Biochemist: The target is a DUF6368 family protein from Burkholderiales.

Target sequence: MAGPSCSVLSPRARVSDELVDDLVRLVGHERDGNSFWVRDTRKVGGTYEGERRPFVLFSEPRDEVDLRAMKEALGWAPLQEIGLAAMCNDAKDHRILGEMALWLSEKLSGVVDLCGEIPELDGQAARVAYQAAAGHTAYISVADPEELRAWLASAAFRMVK

Starting minibinder: AFLIVRVEGRLQVYAVKDEEEALERARREVESLGPDASYTIPFNYEDPDGRSRQKELFRRVRR

Here is the predicted structure of the unmutated complex.
Amino acid sequence: MAGPSCSVLSPRARVSDELVDDLVRLVGHERDGNSFWVRDTRKVGGTYEGERRPFVLFSEPRDEVDLRAMKEALGWAPLQEIGLAAMCNDAKDHRILGEMALWLSEKLSGVVDLCGEIPELDGQAARVAYQAAAGHTAYISVADPEELRAWLASAAFRMVK
Amino acid sequence: AFLIVRVEGRLQVYAVKDEEEALERARREVESLGPDASYTIPFNYEDPDGRSRQKELFRRVRR
């Protein structure tokens, strides 16, 4: 089963293992390798408290084509990336994901790659353009912390599954 | 264990129990794509020592 996912991108070169450890501790203090469980997002500025929800952390190298597209859209090259994914797809999992991504992006002075296009953000948030199959252009929405905070407050809020 | 499927910036993450299930899922994802699609599909798992590992199952980078 798949839920929504995103990546927090930062122009800072340092690995943020302590920050990830802090995130996991603040949201439930329950971790097994790259899997962790979230019970409470209030300590990271969120609104969730309830049954534990399963999430994973990931990291994945980006190729030069991706990095160039990102630099064109962002004005800088991301030097660090923290990937997050929900393993369930309820509305609460979308909100938890966005809340954690916002907190990380603020701490890293970065942005959130939403790993898909959110049309409601067009004209507000940056988009990364990718050449898709058959000569089409695909777009991925990228939100800075202010834009993500506003998106979290929207009635249409969702992350991308 | 989980599988990451990245296709031209879009990303999906799937829970899988082992490499056999990861390969089965990854093959279906690749078969659903056009002949020119770019993708990276790593499998993420724990080794016997409990350490997190990643193994690339499929990759195609467009020119």
């Amino acid at each position: 089963m798949a839920g929504p996912s995103c990546s927090v991108l930062s122009p800072r070169a340092r690995v943020s293992d302590e920050l990830v450890d802090d995130l996991v501790r603040l949201v439930g203090h329950e971790r097994d390798g790259n899997s962790f469980w979230v019970r409470d997002t209030r300590k990271v500025g969120g609104t969730y408290e309830g049954e534990r929800r399963p999430f994973v952390l990931f990291s994945e190298p980006r190729d030069e084509v991706d990095l160039r597209a990102m630099k064109e859209a962002l004005g800088w090259a991301p030097l660090q990336e923290i990937g997050l994914a929900a393993m369930c797809n309820d509305a609460k999992d979308h909100r938890i994901l966005g809340e954690m991504a916002l907190w990380l992006s603020e701490k890293l002075s970065g942005v959130v790659d939403l790993c898909g296009e959110i049309p409601e953000l067009d004209g507000q948030a940056a988009r990364v353009a990718y050449q898709a199959a058959a000569g089409h252009t695909a777009y991925i929405s990228v939100a800075d912390p202010e834009e993500l905070r506003a998106w979290l407050a929207s009635a249409a809020f969702r992350m991308v599954k | 264990a989980f599988l990451i499927v990245r296709v031209e910036g879009r990303l999906q993450v799937y829970a899988v129990k082992d490499e056999e299930e990861a390969l089965e899922r990854a093959r279906r994802e690749v078969e659903s794509l056009g002949p020119d699609a770019s993708y990276t599909i790593p499998f993420n798992y724990e080794d016997p020592d409990g350490r997190s590992r990643q193994k690339e199952l499929f990759r195609r980078v467009r020119r």

Structural biologist: All structures and binding outcomes here are predictions, with no measured affinities behind them.

Biochemist: The first variant is P42→Y/N44→L/R59→K. Binder P42 and N44 have no consistent contacts, and R59 grazes target D63. What happens?

Structural biologist: Predicted affinity increases, making this the parent sequence. Y42 rests on target P61, L44 on N34 and F58, and K59 against D63. Covering exposed nonpolar surface probably helps, though no mutation can be credited alone.

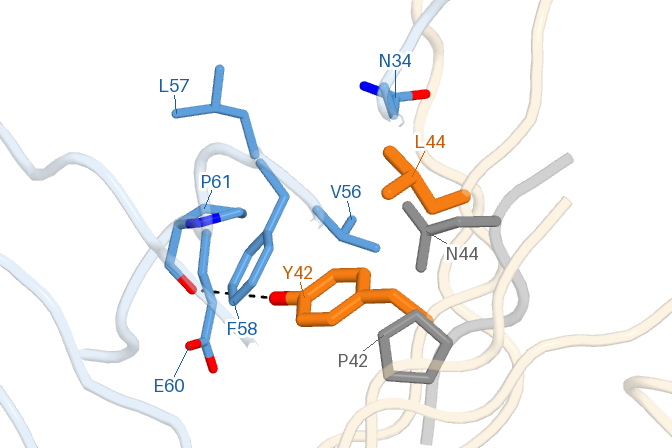
N44→L and P42→Y near target N34, F58 and P61, with old side chains gray, new ones orange and target residues blue. Only one of the repeated predictions is pictured each time, with dashes for its possible hydrogen bonds; a bond that most other predictions lack is treated as absent in the text.

Biochemist: What about E8→A/R10→K/S52→R? E8 lies against target A132, R10 brushes C115, and S52 hydrogen-bonds to N34.

Structural biologist: Predicted affinity decreases. A8 and K10 keep similar contacts, but R52 loses the hydrogen bond and approaches target R31, where like charges may repel.

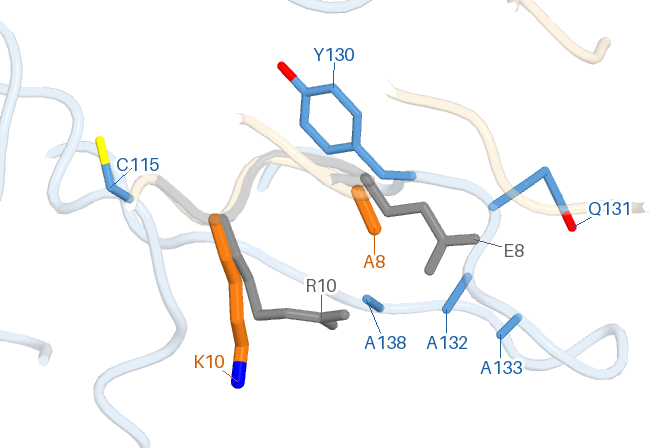
E8→A and R10→K near target C115, Y130 and A132.

Biochemist: Next is R10→E/L11→A/E46→D. Besides R10's light contact, L11 sits against target S5, F58 and C115, while E46 hydrogen-bonds to the G33 backbone.

Structural biologist: There is a large decrease in predicted affinity. A11 makes a backbone hydrogen bond to target S5 but cannot reach F58, D46 loses its hydrogen bond, and E10 stays peripheral. Both shortened side chains plausibly contribute.

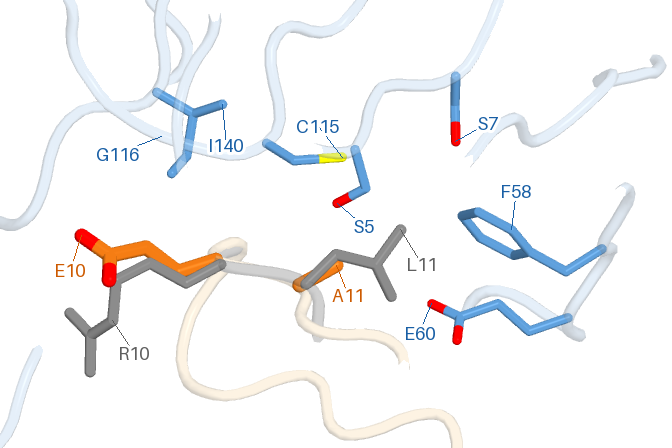
L11→A and R10→E near target S5, F58 and C115.

Biochemist: And L11→Y/Y45→L? That replaces the same leucine, plus a tyrosine skimming target N34.

Structural biologist: Predicted affinity decreases sharply. Y11 touches target F58, E60 and C115 and hydrogen-bonds to R62, but gives up S5; L45 still skims N34. The new contacts don't explain the loss, though the site may fit leucine better than a ring.

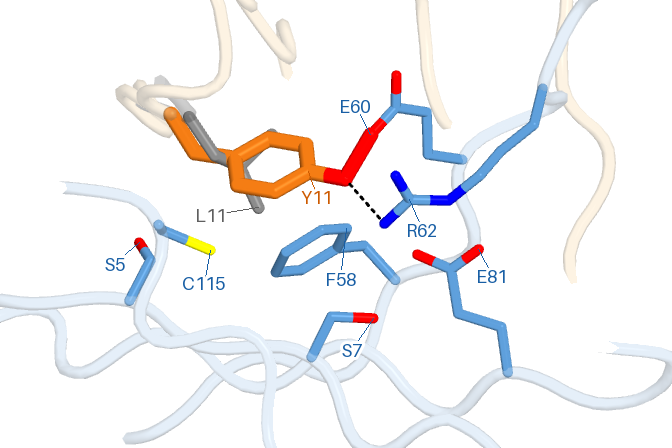
L11→Y near target S5, F58, E60, R62 and C115.

Biochemist: Take R6→H/G9→L/V13→L. R6 forms a salt bridge with target E60, G9 lightly meets C115, Y130 and I140, and V13 contacts F58 and A85.

Structural biologist: Predicted affinity decreases greatly, and the binder has no reliable placement from which to read contacts. Losing arginine's charge could matter, as could replacing a flexible loop glycine.

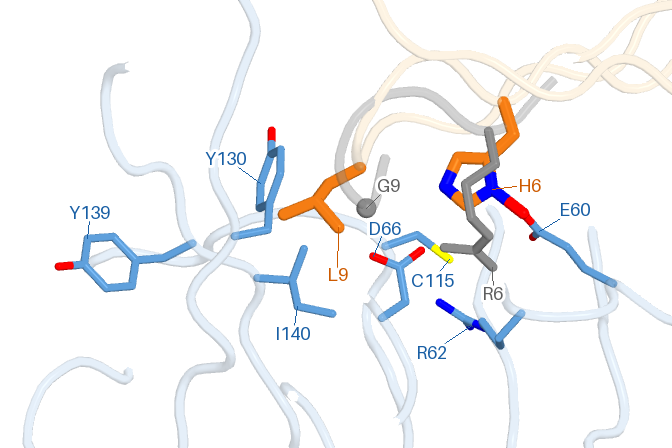
R6→H and G9→L near target E60, R62, C115 and Y130.

Biochemist: How does A15→S/D36→A/R62→E fare? A15 grazes target M87, D36 grazes A134, and binder R62 leans on Y130.

Structural biologist: Predicted affinity is essentially unchanged, so the parent sequence stays. S15, A36 and E62 only brush target M87, A133 and V65, respectively. These positions seem to contribute little here.

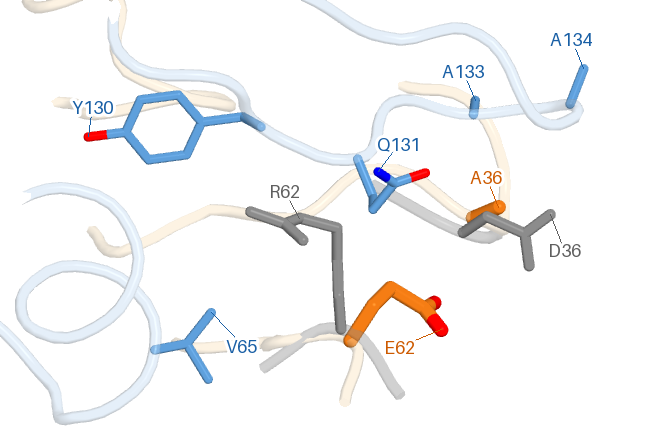
Binder R62→E and D36→A near target V65, Y130 and A134.

Biochemist: Then D36→E/V61→I, where D36 just reaches target A134 and V61 touches V65?

Structural biologist: Predicted affinity holds level, and neither is kept. E36 settles against target A133, and I61 spans D63 and V65. Extra contact at the rim apparently adds little in this setting.

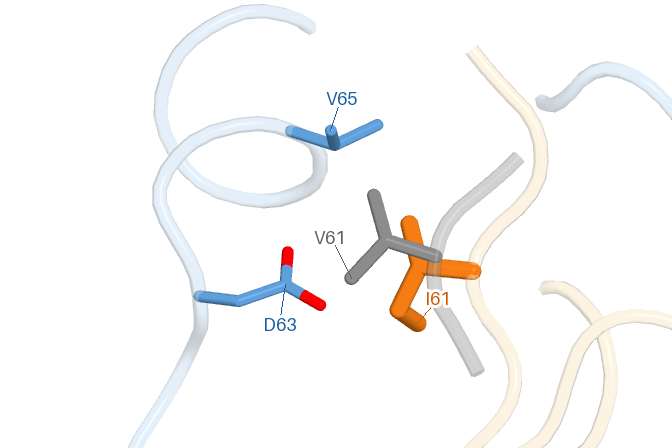
V61→I beside target D63 and V65.

Biochemist: Consider Y42→R/L44→I/R63→P. Y42 covers target P61, L44 meets N34 and F58, and binder R63 grazes Q131.

Structural biologist: Again predicted affinity is about the same, and the parent sequence stands. R42 still covers target P61, I44 retains F58, and P63 makes no lasting contact. Arginine's hydrocarbon stem may substitute for the ring, and isoleucine for leucine.

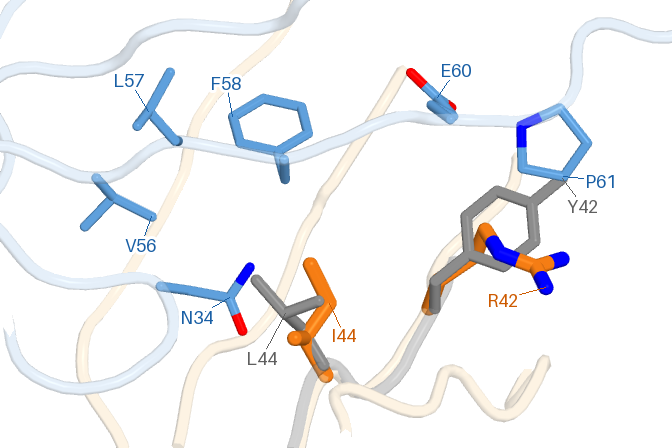
L44→I and Y42→R near target N34, F58 and P61.

Biochemist: What of F2→W/L44→Y/V61→I? F2 lies on target V56 and M87, L44 on N34 and F58, and V61 on V65.

Structural biologist: The decrease in predicted affinity is large. W2 trades target M87 for N34, Y44 keeps F58 and hydrogen-bonds to the S59 backbone, and I61 touches D63. Binder V13 loses target F58, and L11 loses S5. Since I61 was tolerated earlier, the larger rings are the likelier cause, perhaps by disturbing their neighbors.

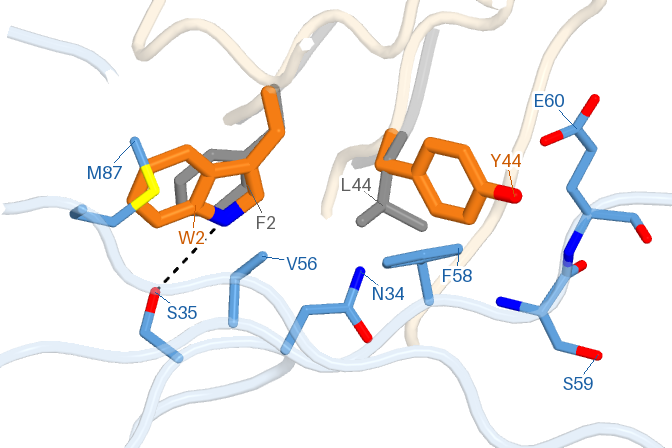
F2→W and L44→Y near target N34, V56, F58 and M87.

Biochemist: Now R10→F/L44→M/Q54→E. R10 brushes target C115, L44 contacts N34 and F58, and Q54 hydrogen-bonds to the S59 backbone.

Structural biologist: Predicted affinity decreases steeply, although F10 gains target G116 and I140 and M44 keeps leucine's partners. E54 loses the hydrogen bond and brings negative charge toward an acidic stretch of the target, which may cost more than the packing gains.

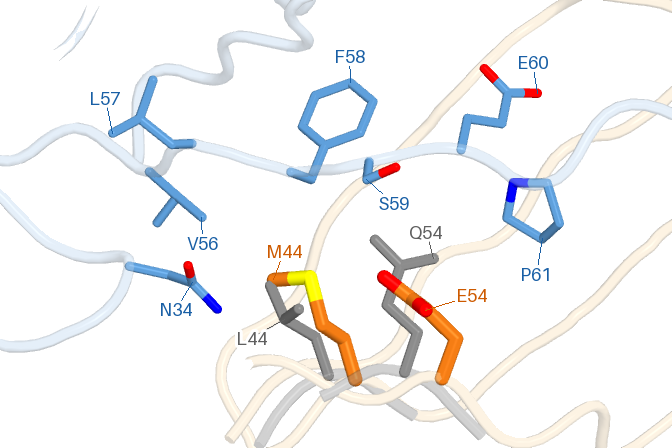
L44→M and Q54→E near target N34, F58, S59 and E60.

Biochemist: And S38→N/Q54→L? S38 has no regular partner, and Q54 has that bond to target S59.

Structural biologist: This time predicted affinity increases, and the variant becomes the parent sequence. N38 stays free, while L54 rests against target P61. The hydrogen bond is evidently dispensable, and nonpolar contact with proline may suit this spot, though the two mutations aren't separated.

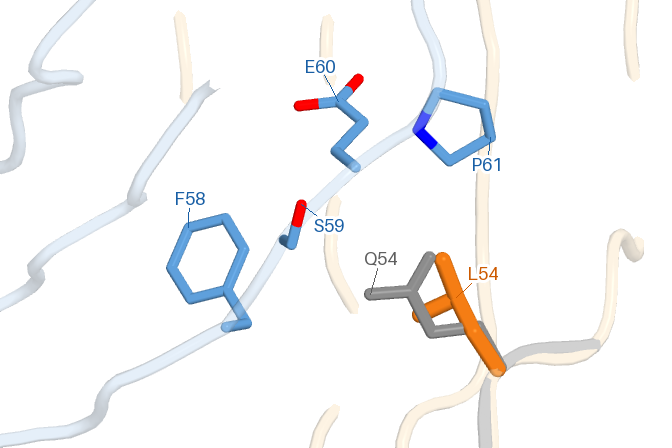
Q54→L near target S59, E60 and P61.

Biochemist: What about E8→K/L11→E/R63→K? E8 touches target A132, L11 touches S5, F58 and C115, and binder R63 now pairs with target E64, close to R68.

Structural biologist: Predicted affinity decreases drastically, and no dependable binding arrangement emerges. Putting a charge in leucine's largely nonpolar site is the likeliest problem.

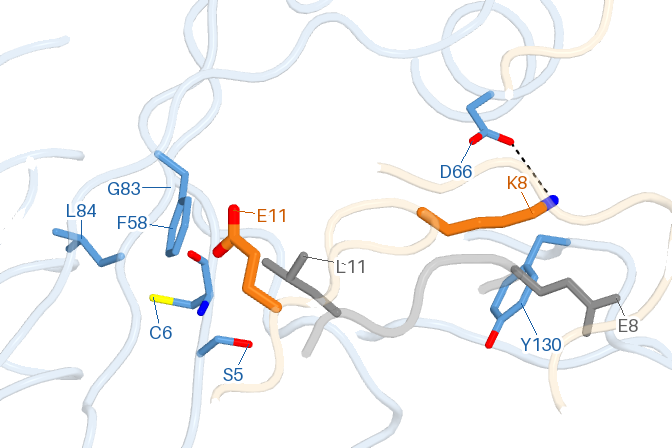
L11→E and E8→K near target S5, F58 and Y130.

Biochemist: Next, R6→E/Q12→F/R63→Y. R6 bridges target E60 and E81 beside R62, Q12 grazes A2 and K161, and binder R63 pairs with target E64.

Structural biologist: Here too predicted affinity decreases greatly, leaving the binder's position uncertain. Glutamate at position 6 would face two target carboxylates, probably turning attraction into repulsion.

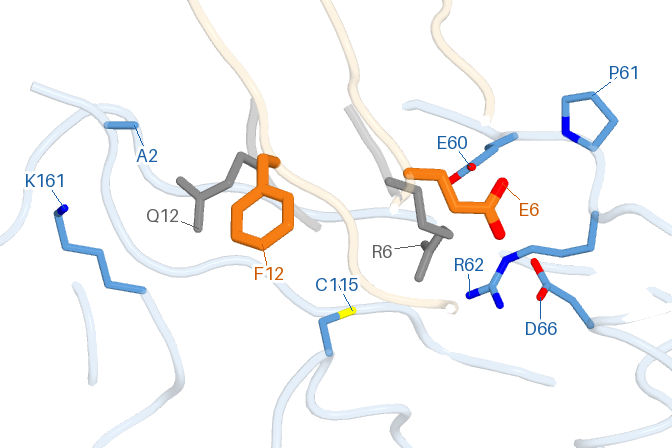
R6→E and Q12→F, overlaid on the parent sequence's pose, near target A2, E60, R62 and K161.

Biochemist: And R6→L/E8→D/V13→S? R6 has those salt bridges, E8 meets target A132, and V13 meets F58 and A85.

Structural biologist: Predicted affinity shows a large decrease, and the binder docks differently. L6 moves to target V56 and F58, D8 skims E60, and S13 contacts M1 and hydrogen-bonds to the A2 backbone. Removing a charged anchor and a nonpolar one together may release the original arrangement.

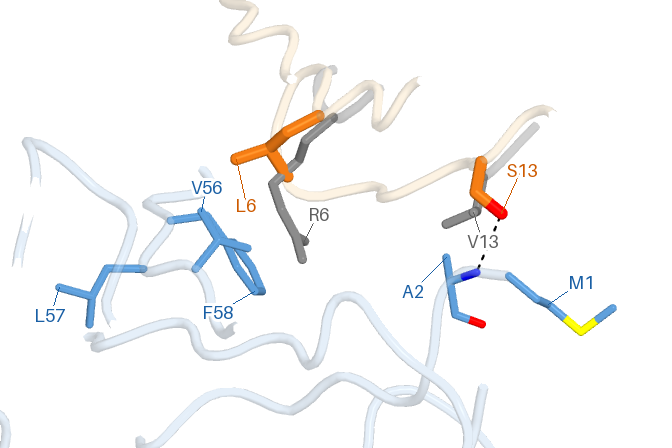
R6→L and V13→S, with the old binder overlaid on the new pose, near target M1, A2, V56 and F58.

Biochemist: How about F2→Y/R10→Q/E46→Y? F2 covers target V56 and M87, while R10 and E46 hydrogen-bond to the backbones of K161 and G33, respectively.

Structural biologist: Predicted affinity decreases. Y2 keeps its partners and adds target N34, Q10 merely brushes C115, G116 and I140, and Y46 lies on G33. Both hydrogen bonds disappear, which may account for it.

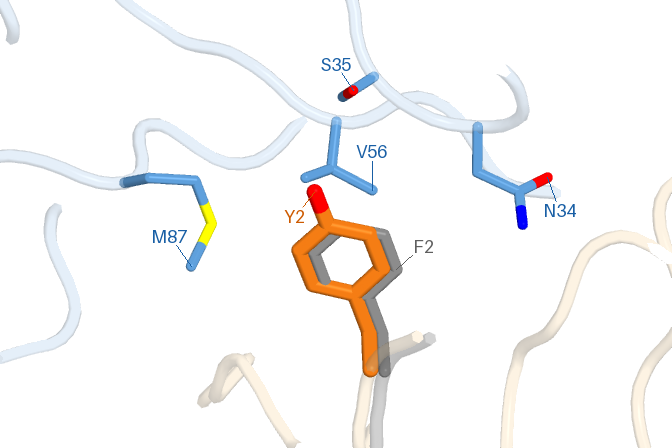
F2→Y near target N34, V56 and M87.

Biochemist: Take I4→N/D36→E/V61→I. I4 contacts target F58, D36 currently has no steady partner, and V61 meets D63 and V65.

Structural biologist: Predicted affinity increases, giving a new parent sequence. N4 only grazes target F58 and E60, I61 keeps valine's partners, and E36 meets A133 and hydrogen-bonds to the A134 backbone. Binder Q12, N38 and Y45 gain hydrogen bonds involving the backbone, though L54 leaves target P61. D36→E/V61→I was neutral earlier, so the gain may depend on N4 or on the intervening S38→N/Q54→L.

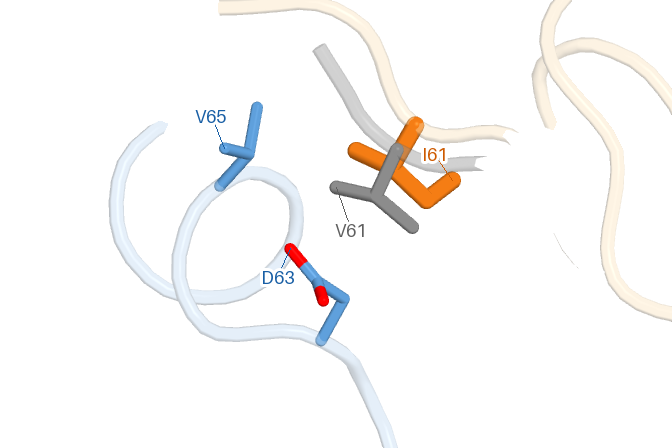
V61→I beside target D63 and V65.

Biochemist: What happens with R6→K/R10→Y/Q12→D? R6 bridges target E60 and E81, and both R10 and Q12 hydrogen-bond to the K161 backbone.

Structural biologist: Predicted affinity decreases severely, with no trustworthy placement. Lysine keeps the charge but may not span two carboxylates as arginine can. Replacing both partners of target K161 could be just as responsible.

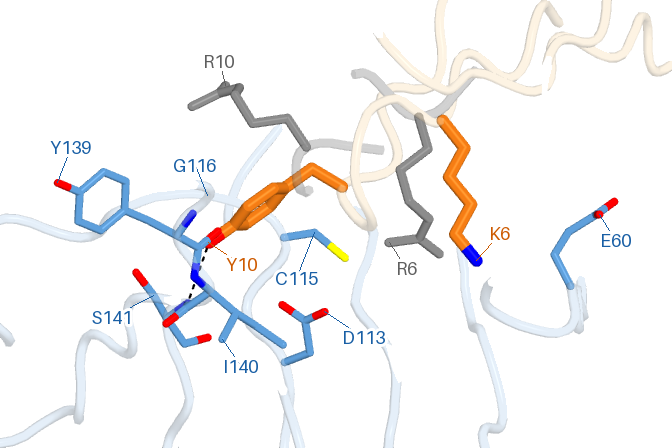
R6→K and R10→Y near target E60, D113, C115 and I140.

Biochemist: Then E8→W/A15→Y/S52→R? E8 touches target A132, A15 grazes M87, and S52 hydrogen-bonds to N34.

Structural biologist: Predicted affinity decreases. W8 spreads over target Y130, Q131 and A132, and Y15 still only grazes M87. R52 again loses the hydrogen bond and nears target R31, so repulsion is a recurring suspect. Binder V13 also slips off target F58.

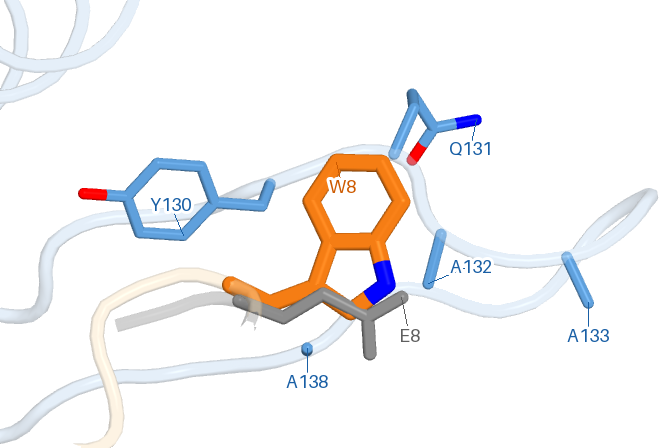
E8→W near target Y130, Q131 and A132.

Biochemist: And N4→H/E36→Y/E46→D? N4 skims target F58 and E60, E36 hydrogen-bonds to the A134 backbone, and E46 to the N34 backbone.

Structural biologist: A large decrease in predicted affinity follows. H4 contacts target F58 and D46 still hydrogen-bonds to N34, but Y36 finds no stable partner. Binder V13 and L44 both lose target F58, suggesting that histidine disturbs the packing there, although nothing isolates it.

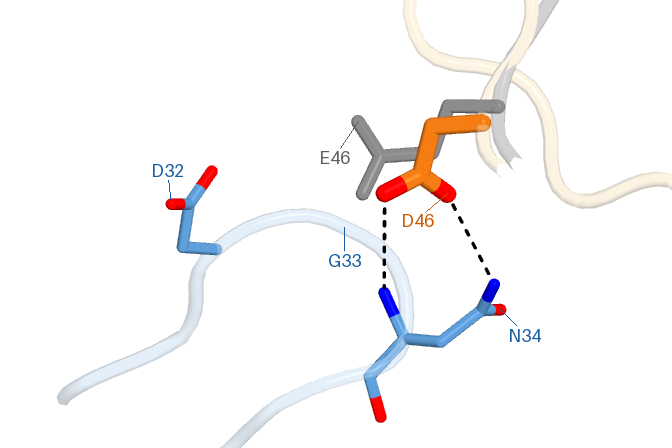
E46→D near target D32, G33 and N34.

Biochemist: Which design is best overall?

Structural biologist: The one carrying I4→N/D36→E/S38→N/P42→Y/N44→L/Q54→L/R59→K/V61→I. Its predicted affinity is far above the starting design's, and its interface is modelled with confidence.

Final sequence: AFLNVRVEGRLQVYAVKDEEEALERARREVESLGPEANYTIYFLYEDPDGRSRLKELFKRIRR

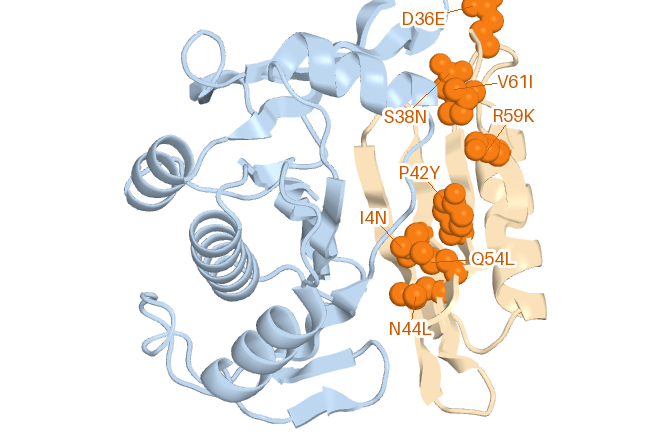
The final complex, with the target pale blue, the binder pale orange and side chains that differ from the start as orange spheres.

Biochemist: So what does this target want from a binder?

Structural biologist: The predictions favor closely fitted nonpolar side chains around target F58: leucine at binder position 11, valine at 13, and leucine or isoleucine at 44, with F2 covering target V56 and M87. They also favor arginine at 6, between target E60 and E81. Every variant replacing R6, L11 or V13 has much lower predicted affinity, though always alongside other mutations.

Around that center, they favor hydrogen bonds from binder R10 and Q12 to target K161, from E46 and S52 to N34, and from E36 and N38 to the backbone at A134 and Q131. Tyrosine or arginine at binder position 42 suits target P61, and leucine at 54 suits the neighboring E60–P61 stretch. The binder's tail, positions 61 to 63, looks more tolerant.

The predictions argue against larger rings at binder positions 2, 11 and 44, negative charge at 6, 11 or 54, and arginine at 52 beside target R31. Added contacts seldom seem to help when they disturb the fit around target F58.